The patch of signal peptidase I, from a Chloroflexota bacterium, that this minibinder was built to cover poses a mixed chemical problem. Signal peptidases cut the signal peptides from exported proteins. Exposed aromatic rings on the target call for greasy partners, but charged side chains of both signs lie among them, and a charge buried without a partner is costly.

Target, signal peptidase I: MLRRLRALLPFDRFIVEGESMTPSVSPGERVFVNRAAYWFGPPKAGDLVVLRDPRKPERLLIKRIDEAHGNSFEVAGDNVDASTDSRTFGPVPADLILGKVWFRY
Starting binder, 76 residues: DEEEEVRRFLGPGDENGIAGLKIIIEEVKKDPEKYEYVIQNKKKMSKEDKFHLAFVLSKYFPDDEFVKEVIKKLLQ

On the target, Phe11, Phe14, Phe32, Trp102 and Phe103 supplied much of the greasy surface, while Glu17, Glu29, Arg59, Lys63, Lys100 and Arg104 supplied charge. The binder met them with a short strand and three helices. Nothing was measured at the bench: the structures were computed, and each effect was called from how a structure prediction model scored the interface. Each variant was compared with the best design so far, and its replacements were kept only if it ranked higher.

The first variant carried Asn41→Gln, in helix 2 of the binder. Asn41 had rested on the target's Phe103 and Arg104 and hydrogen-bonded to the backbone of Arg104. The variant outperformed the starting design in silico by a plain margin, and Gln41 was carried forward. It kept all of these contacts, while the binder's Val38 now also packed against Phe103. The longer side chain, with the same amide, probably suited this edge better.

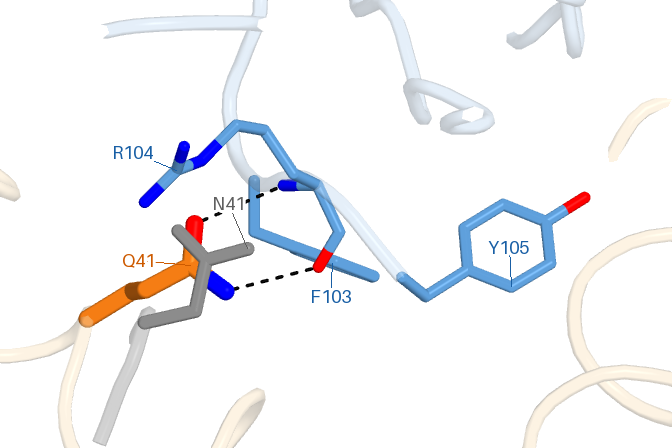
Close-up of Asn41→Gln, with the old side chain in gray, the new one in orange and the target's Phe103, Arg104 and Tyr105 in blue. Only one of the repeated predictions is pictured each time, with dashes for its possible hydrogen bonds; a bond that most other predictions lack is treated as absent in the text.

Val6→Tyr altered strand 1. Val6 had packed among the target's Phe14, Val16, Leu60 and Ile62, and its backbone paired with that of Leu60. The replacement was strongly disfavored by the calculation, which could not place Tyr6 reliably. A large ring with a polar hydroxyl was probably a poor substitute for a small greasy side chain here.

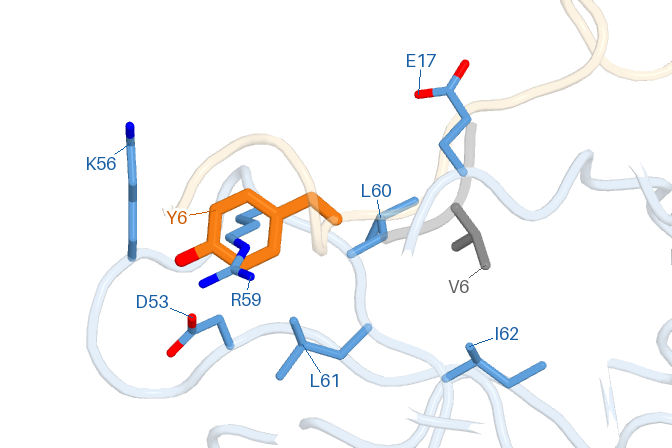
Close-up of Val6→Tyr, laid onto the earlier design's pose, with the target's Glu17, Asp53, Lys56, Arg59, Leu60, Leu61 and Ile62.

In helix 3, Asp49→Asn removed a charge while barely changing the side chain's size. Asp49 had formed a salt bridge with the target's Lys100 and lain against Trp102. The variant ranked far lower. The binder shifted, and Asn49 instead hydrogen-bonded to the target's Arg4 and packed against Leu8. Loss of the charge that paired with Lys100 is the likely cause.

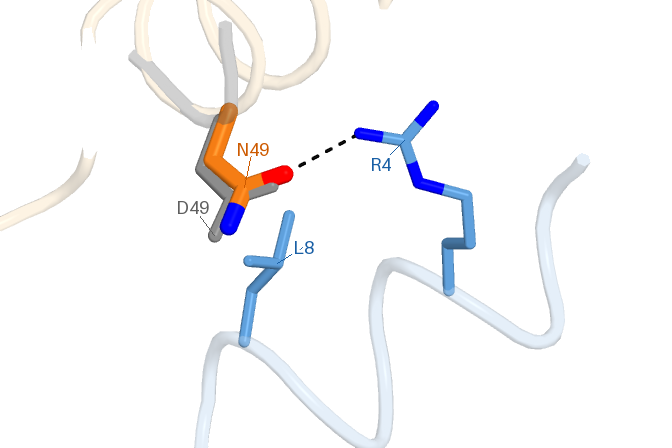
Close-up of Asp49→Asn, with the old binder laid onto the new pose and the target's Arg4 and Leu8 drawn.

Gly17→Met came next, in helix 1, where the backbone of Gly17 had paired with that of the target's Phe11. The predicted effect was strongly negative. Met17 gained packing on the target's Leu2, Leu5 and Leu9, but the backbone pairing vanished, Ile24 lost Phe103 and Gln41 lost its packing on Arg104. A bulky side chain probably crowded a place where the two chains ran close.

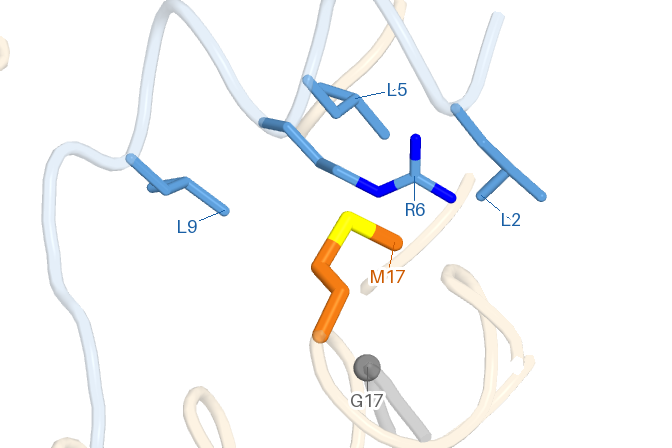
Close-up of Gly17→Met, with the old binder laid onto the new pose and the target's Leu2, Leu5, Arg6 and Leu9 drawn.

Asn16→Ala affected the neighboring loop residue, which had only grazed the target's Phe11. It was computed to be highly unfavorable. Ala16 still touched Phe11 lightly, along with Asp12, so the contacts do not explain the size of the drop.

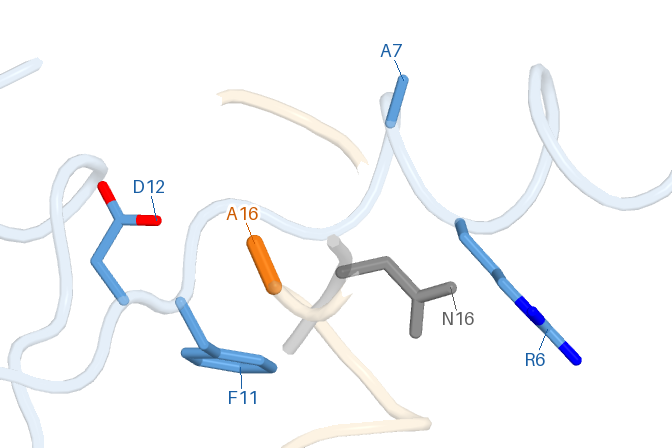
Close-up of Asn16→Ala, with the target's Arg6, Ala7, Phe11 and Asp12.

The next variant joined Arg7→Val + Leu21→Val. Arg7, in strand 1, had paired backbone to backbone with the target's Ile15, packed on it and formed a salt bridge with Glu17; Leu21, in helix 1, had packed on Phe32. Together the replacements underperformed badly in silico, and neither valine was placed reliably. Valine cannot pair with Glu17 and is smaller than leucine, but the two effects could not be separated.

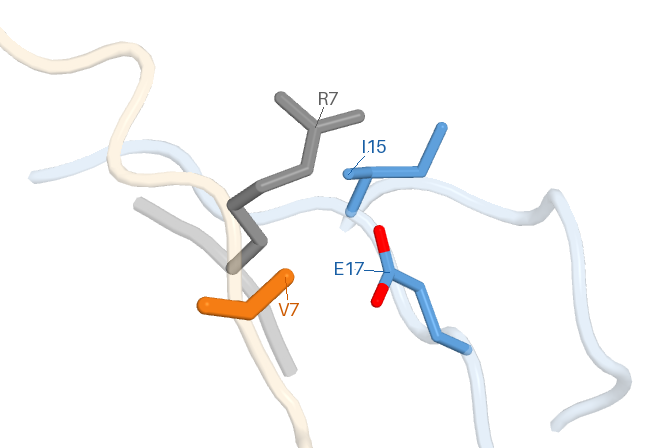
Close-up of Arg7→Val, with the target's Ile15 and Glu17.

Val38→Gln tested helix 2, where Val38 had packed on the target's Phe103 and Tyr105. This variant, too, ranked far lower, with no dependable position for Gln38. A polar amide was probably ill suited to a place between aromatic rings.

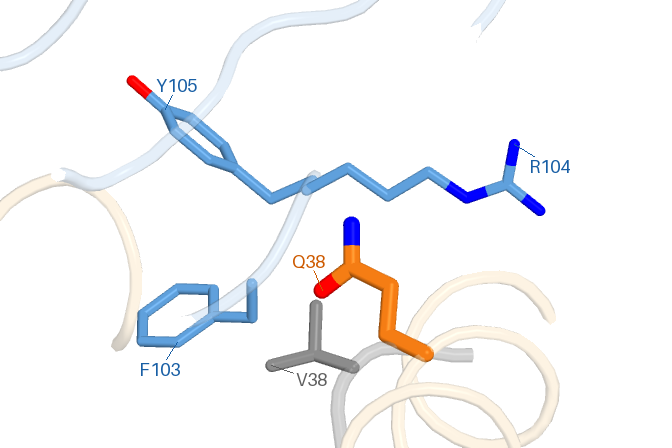
Close-up of Val38→Gln, with the target's Phe103, Arg104 and Tyr105.

Gly17→Ser + Gln41→Lys returned to two earlier positions: the backbone pairing with the target's Phe11, and the contacts with Phe103 and Arg104. The calculation disfavored the pair by a wide margin and settled neither new side chain. Lys41 would have brought a positive charge towards Arg104, a plausible fault, though Ser17 may have contributed.

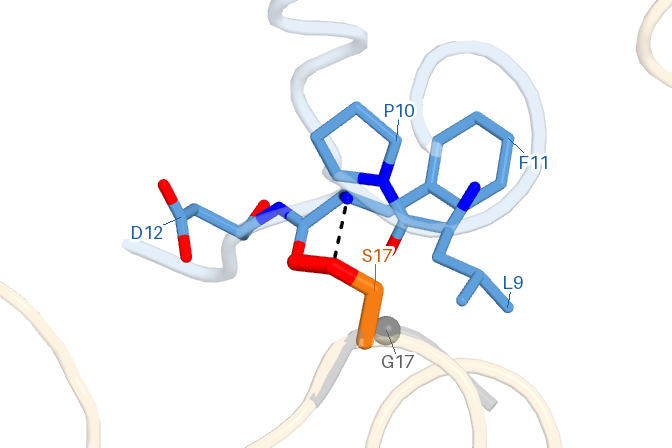
Close-up of Gly17→Ser, with the target's Leu9, Pro10, Phe11 and Asp12.

In Ile24→Gln + Met45→Phe, the first residue, in helix 1, had packed on the target's Arg13, Phe32, Phe103 and Tyr105, and the second, in a loop, on Trp102. The variant ranked lower, by a plain margin. The binder moved: Gln24 hydrogen-bonded to Asn34 and the backbone of Ala37 and packed on Phe40 and Trp102, while Phe45 reached Trp39. The backbone pairings of Val6 and Gly17 were lost. The new polar contacts probably did not repay the lost greasy ones, but the share of Phe45 is unknown.

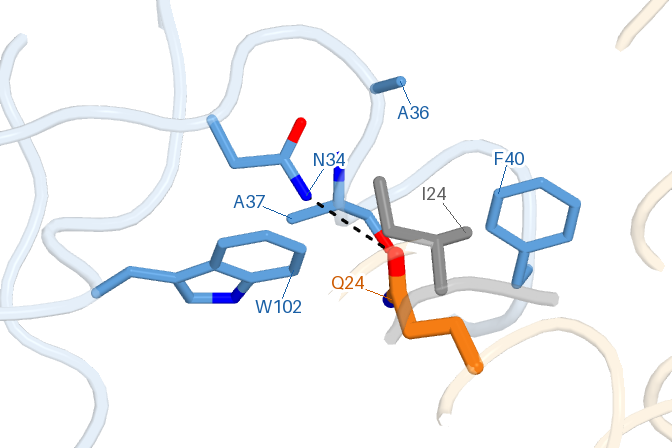
Close-up of Ile24→Gln, with the old binder laid onto the new pose and the target's Asn34, Ala36, Ala37, Phe40 and Trp102 drawn.

Arg7→Lys + Leu21→Tyr kept the positive charge opposite the target's Glu17 but exchanged the leucine on Phe32 for a polar ring. The predicted effect was strongly negative. Lys7 retained both the salt bridge and the backbone pairing with Ile15, whereas Tyr21 held no steady contact, and Gly17 lost its pairing with Phe11. Suspicion therefore falls on position 21, without proof.

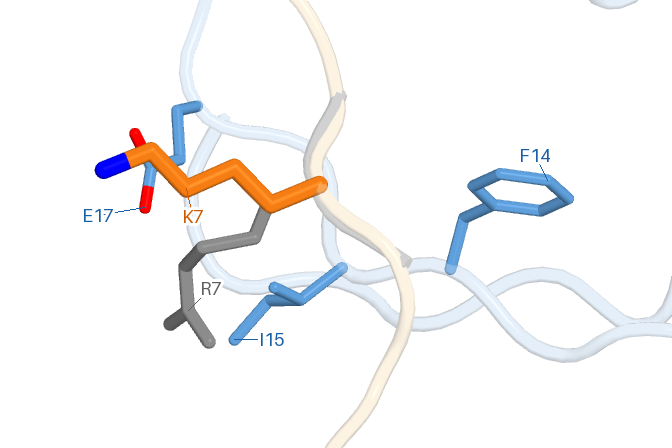
Close-up of Arg7→Lys, with the target's Phe14, Ile15 and Glu17.

Tyr37→Lys + His52→Gln changed helices 2 and 3. Tyr37 had hydrogen-bonded to the target's Glu29 and Arg104 and packed on the latter; His52 had lain against Trp102. The variant was computed to be favorable, a plain improvement, and both replacements were carried forward. Lys37 formed a salt bridge with Glu29 and stayed against Arg104 despite the like charge, and Gln52 remained on Trp102. The new charge pair probably helped, though the two replacements were not tested apart.

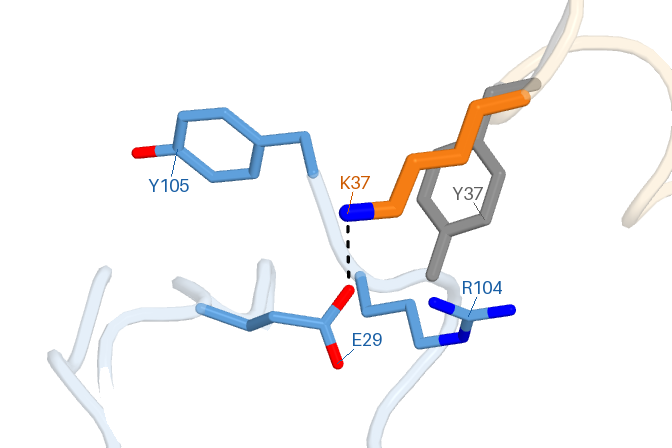
Close-up of Tyr37→Lys, with the target's Glu29, Arg104 and Tyr105.

Glu15→Asp + Ile24→Phe paired a loop residue that had grazed the target's Arg13 with the isoleucine packed among Arg13, Phe32, Phe103 and Tyr105. In silico, it fell far short of the best design so far. Phe24 kept the three aromatic contacts but not Arg13; nearby, Ile18 lost Leu9 and Val38 lost Tyr105. The larger ring may have displaced its neighbors, although Asp15, now without steady contact, cannot be excluded.

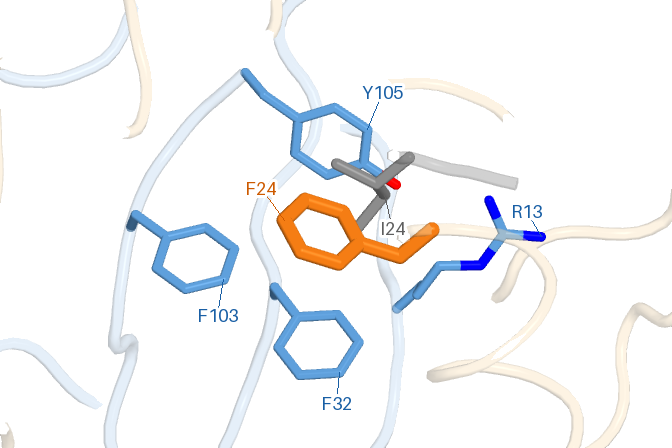
Close-up of Ile24→Phe, with the target's Arg13, Phe32, Phe103 and Tyr105.

Glu5→Leu + Val38→Glu followed. Glu5, in a loop, had paired through its backbone with the target's Glu17, Gly18 and Leu60, hydrogen-bonded to Ser20 and the backbone of Ile62, and formed a salt bridge with Lys63; Val38 had packed on Phe103 and Tyr105. The variant ranked far lower, with neither side chain placed reliably. Leucine cannot pair with Lys63, and a charge suits an aromatic pocket poorly; either could be responsible.

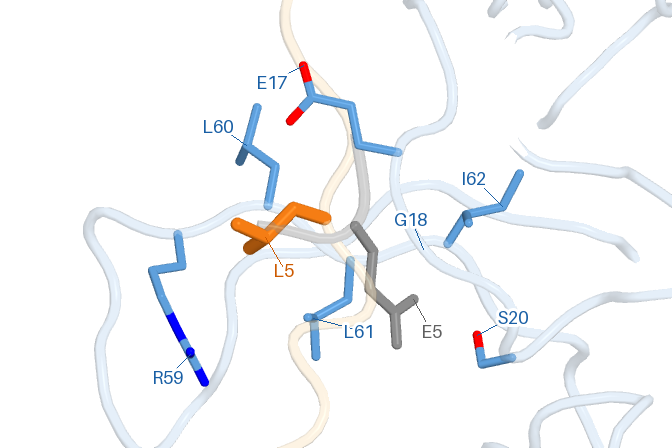
Close-up of Glu5→Leu, with the target's Glu17, Gly18, Ser20, Arg59, Leu60, Leu61 and Ile62.

Glu15→Leu + Gln41→Asn restored the original residue at position 41, where Gln41 had packed on the target's Phe103 and Arg104, and changed the loop residue grazing Arg13. It was strongly disfavored. Asn41 kept Phe103 and the backbone hydrogen bond but lost its packing on Arg104, as a shorter side chain might. Leu15, which now only brushed Arg6, may account for part of the drop.

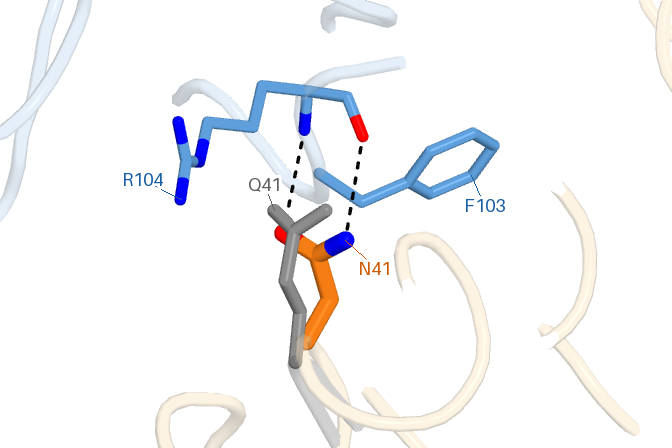
Close-up of Gln41→Asn, with the target's Phe103 and Arg104.

Glu3→Asp + Asp49→Glu exchanged acids for acids: Glu3 had grazed the target's Arg59, and Asp49 had bridged to Lys100 and packed on Trp102. The calculation found essentially no change, so neither was adopted. Glu49 kept the salt bridge and the contact with Trp102, and the backbone of Asp3 hydrogen-bonded to Arg59. Retaining the negative charge at position 49 probably explains the level result.

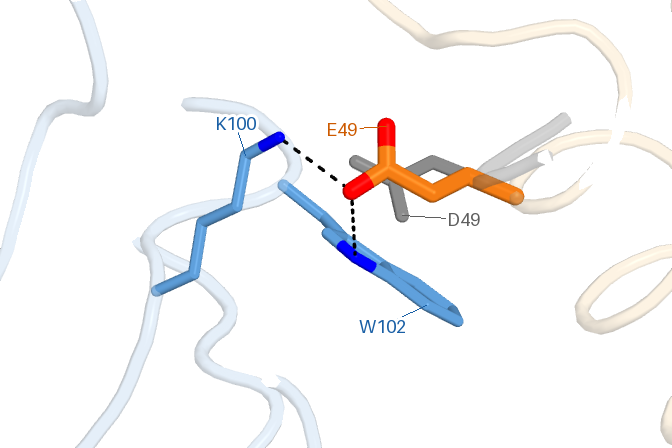
Close-up of Asp49→Glu, with the target's Lys100 and Trp102.

Glu2→Asp + Arg8→Asp involved a backbone hydrogen bond from Glu2 to the target's Arg59, and a salt bridge from Arg8 to Asp12 with packing on Phe14. The variant ranked level with the best design so far and was set aside. Asp2 added a salt bridge with Arg59, while Asp8 made only slight contacts. The gain at one position may have offset the loss at the other.

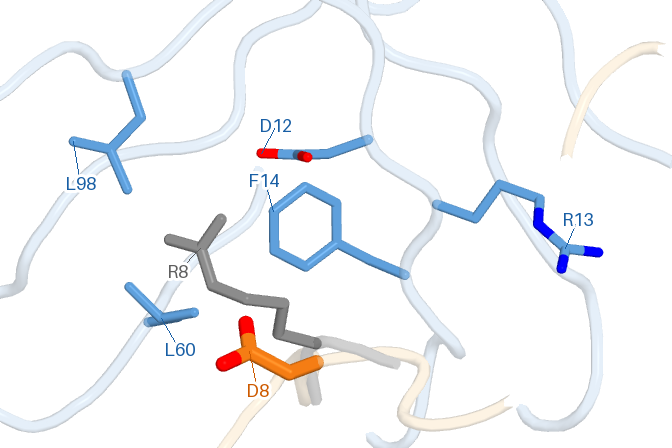
Close-up of Arg8→Asp, with the target's Asp12, Arg13, Phe14, Leu60 and Leu98.

Glu3→Tyr + Leu10→Lys altered two loop residues, one grazing the target's Arg59 and the other without steady contact. The predicted effect was positive and plain in size, and both replacements were carried forward. Tyr3 still only grazed Arg59 and Lys10 touched nothing steadily, so the contacts leave the gain unexplained.

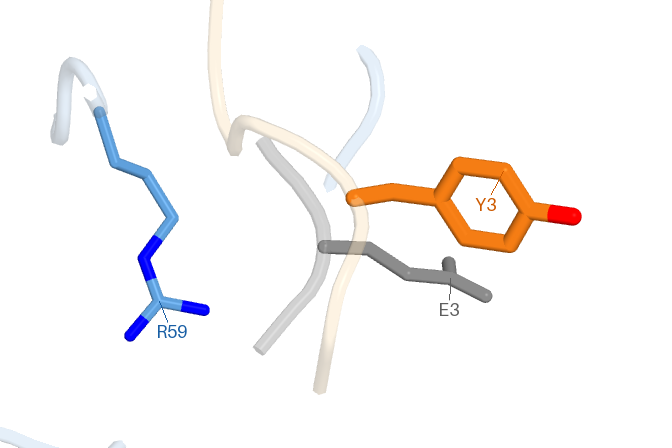
Close-up of Glu3→Tyr, with the target's Arg59.

Arg7→Glu + Met45→Leu reversed the charge facing the target's Glu17 and trimmed the side chain against Trp102. The variant was computed to be unfavorable, by a plain margin. Glu7 kept its backbone pairing with Ile15 but now sat beside a like charge, while Leu45 still packed on Trp102. Repulsion at position 7 is the likelier reason.

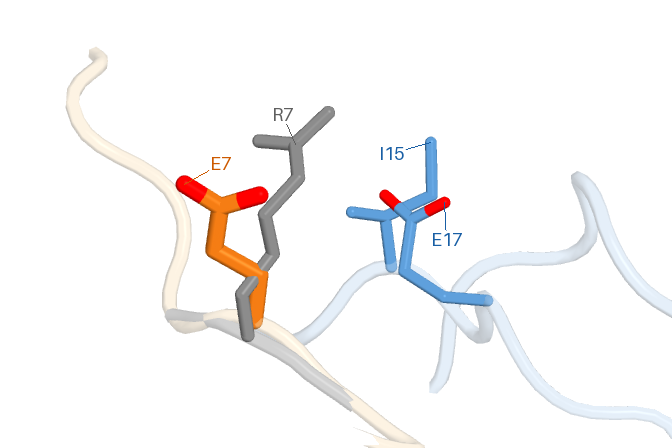
Close-up of Arg7→Glu, with the target's Ile15 and Glu17.

Leu21→Gly + Leu53→Ile removed the side chain that packed on the target's Phe32 and reshaped another, in helix 3, that packed on Trp102. It ranked far lower. Gly21 merely grazed Phe11 and Phe32, whereas Ile53 kept Trp102; Met45 lost Trp102 and Val38 lost Tyr105. The missing greasy bulk at position 21 probably mattered more.

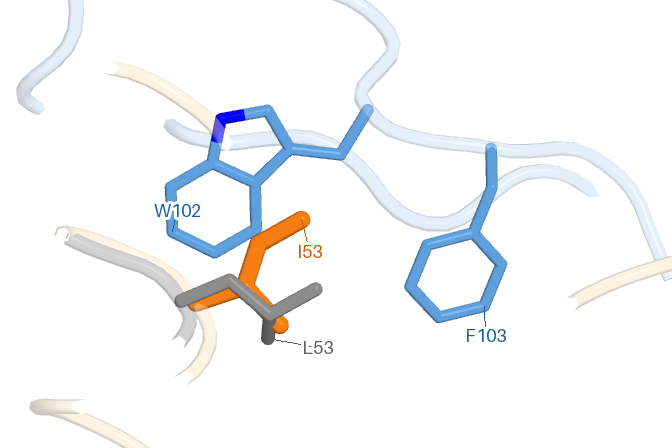
Close-up of Leu53→Ile, with the target's Trp102 and Phe103.

That was the last variant. The overall best design was therefore the one with Tyr3, Lys10, Lys37, Gln41 and Gln52, which ranked far higher than the starting design, with a confidently predicted interface.

Final binder: DEYEEVRRFKGPGDENGIAGLKIIIEEVKKDPEKYEKVIQQKKKMSKEDKFQLAFVLSKYFPDDEFVKEVIKKLLQ

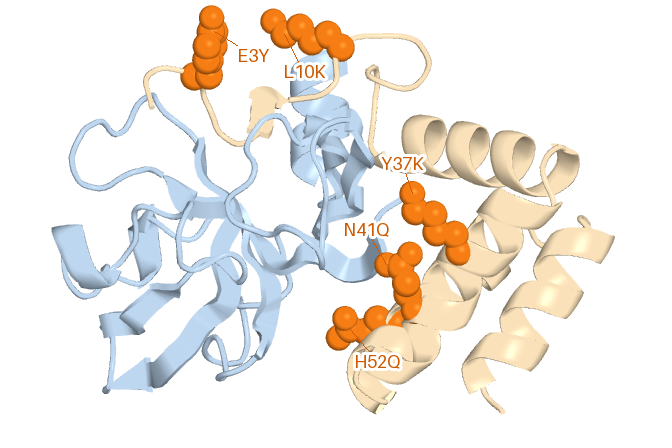
The whole final complex, with the target in pale blue, the binder in pale orange and the side chains that differ from the start as orange spheres.

Taken together, the predictions favored a binder that matches this target's greasy and charged surfaces separately. Val6 and Val38 call for compact, greasy side chains against the target's Leu60 and Ile62 and its Phe103 and Tyr105; a large polar ring at 6 and an amide at 38 were each disfavored alone. Leu21 and Ile24 appear to need greasy side chains of about their present size near Phe32, though they were only tested alongside other changes. Position 49 favors an acid facing Lys100, and position 41 an uncharged amide, preferably the longer glutamine, beside Phe103 and Arg104. With less certainty, position 7 favors a positive charge opposite Glu17, position 37 a lysine opposite Glu29, and position 5 its glutamate near Lys63. Gly17 is best left without a bulky side chain, and Asn16 left alone, although its contacts do not show why. The main things to avoid are polar groups among the aromatic rings, like charges without a compensating partner, and bulk where the chains run close.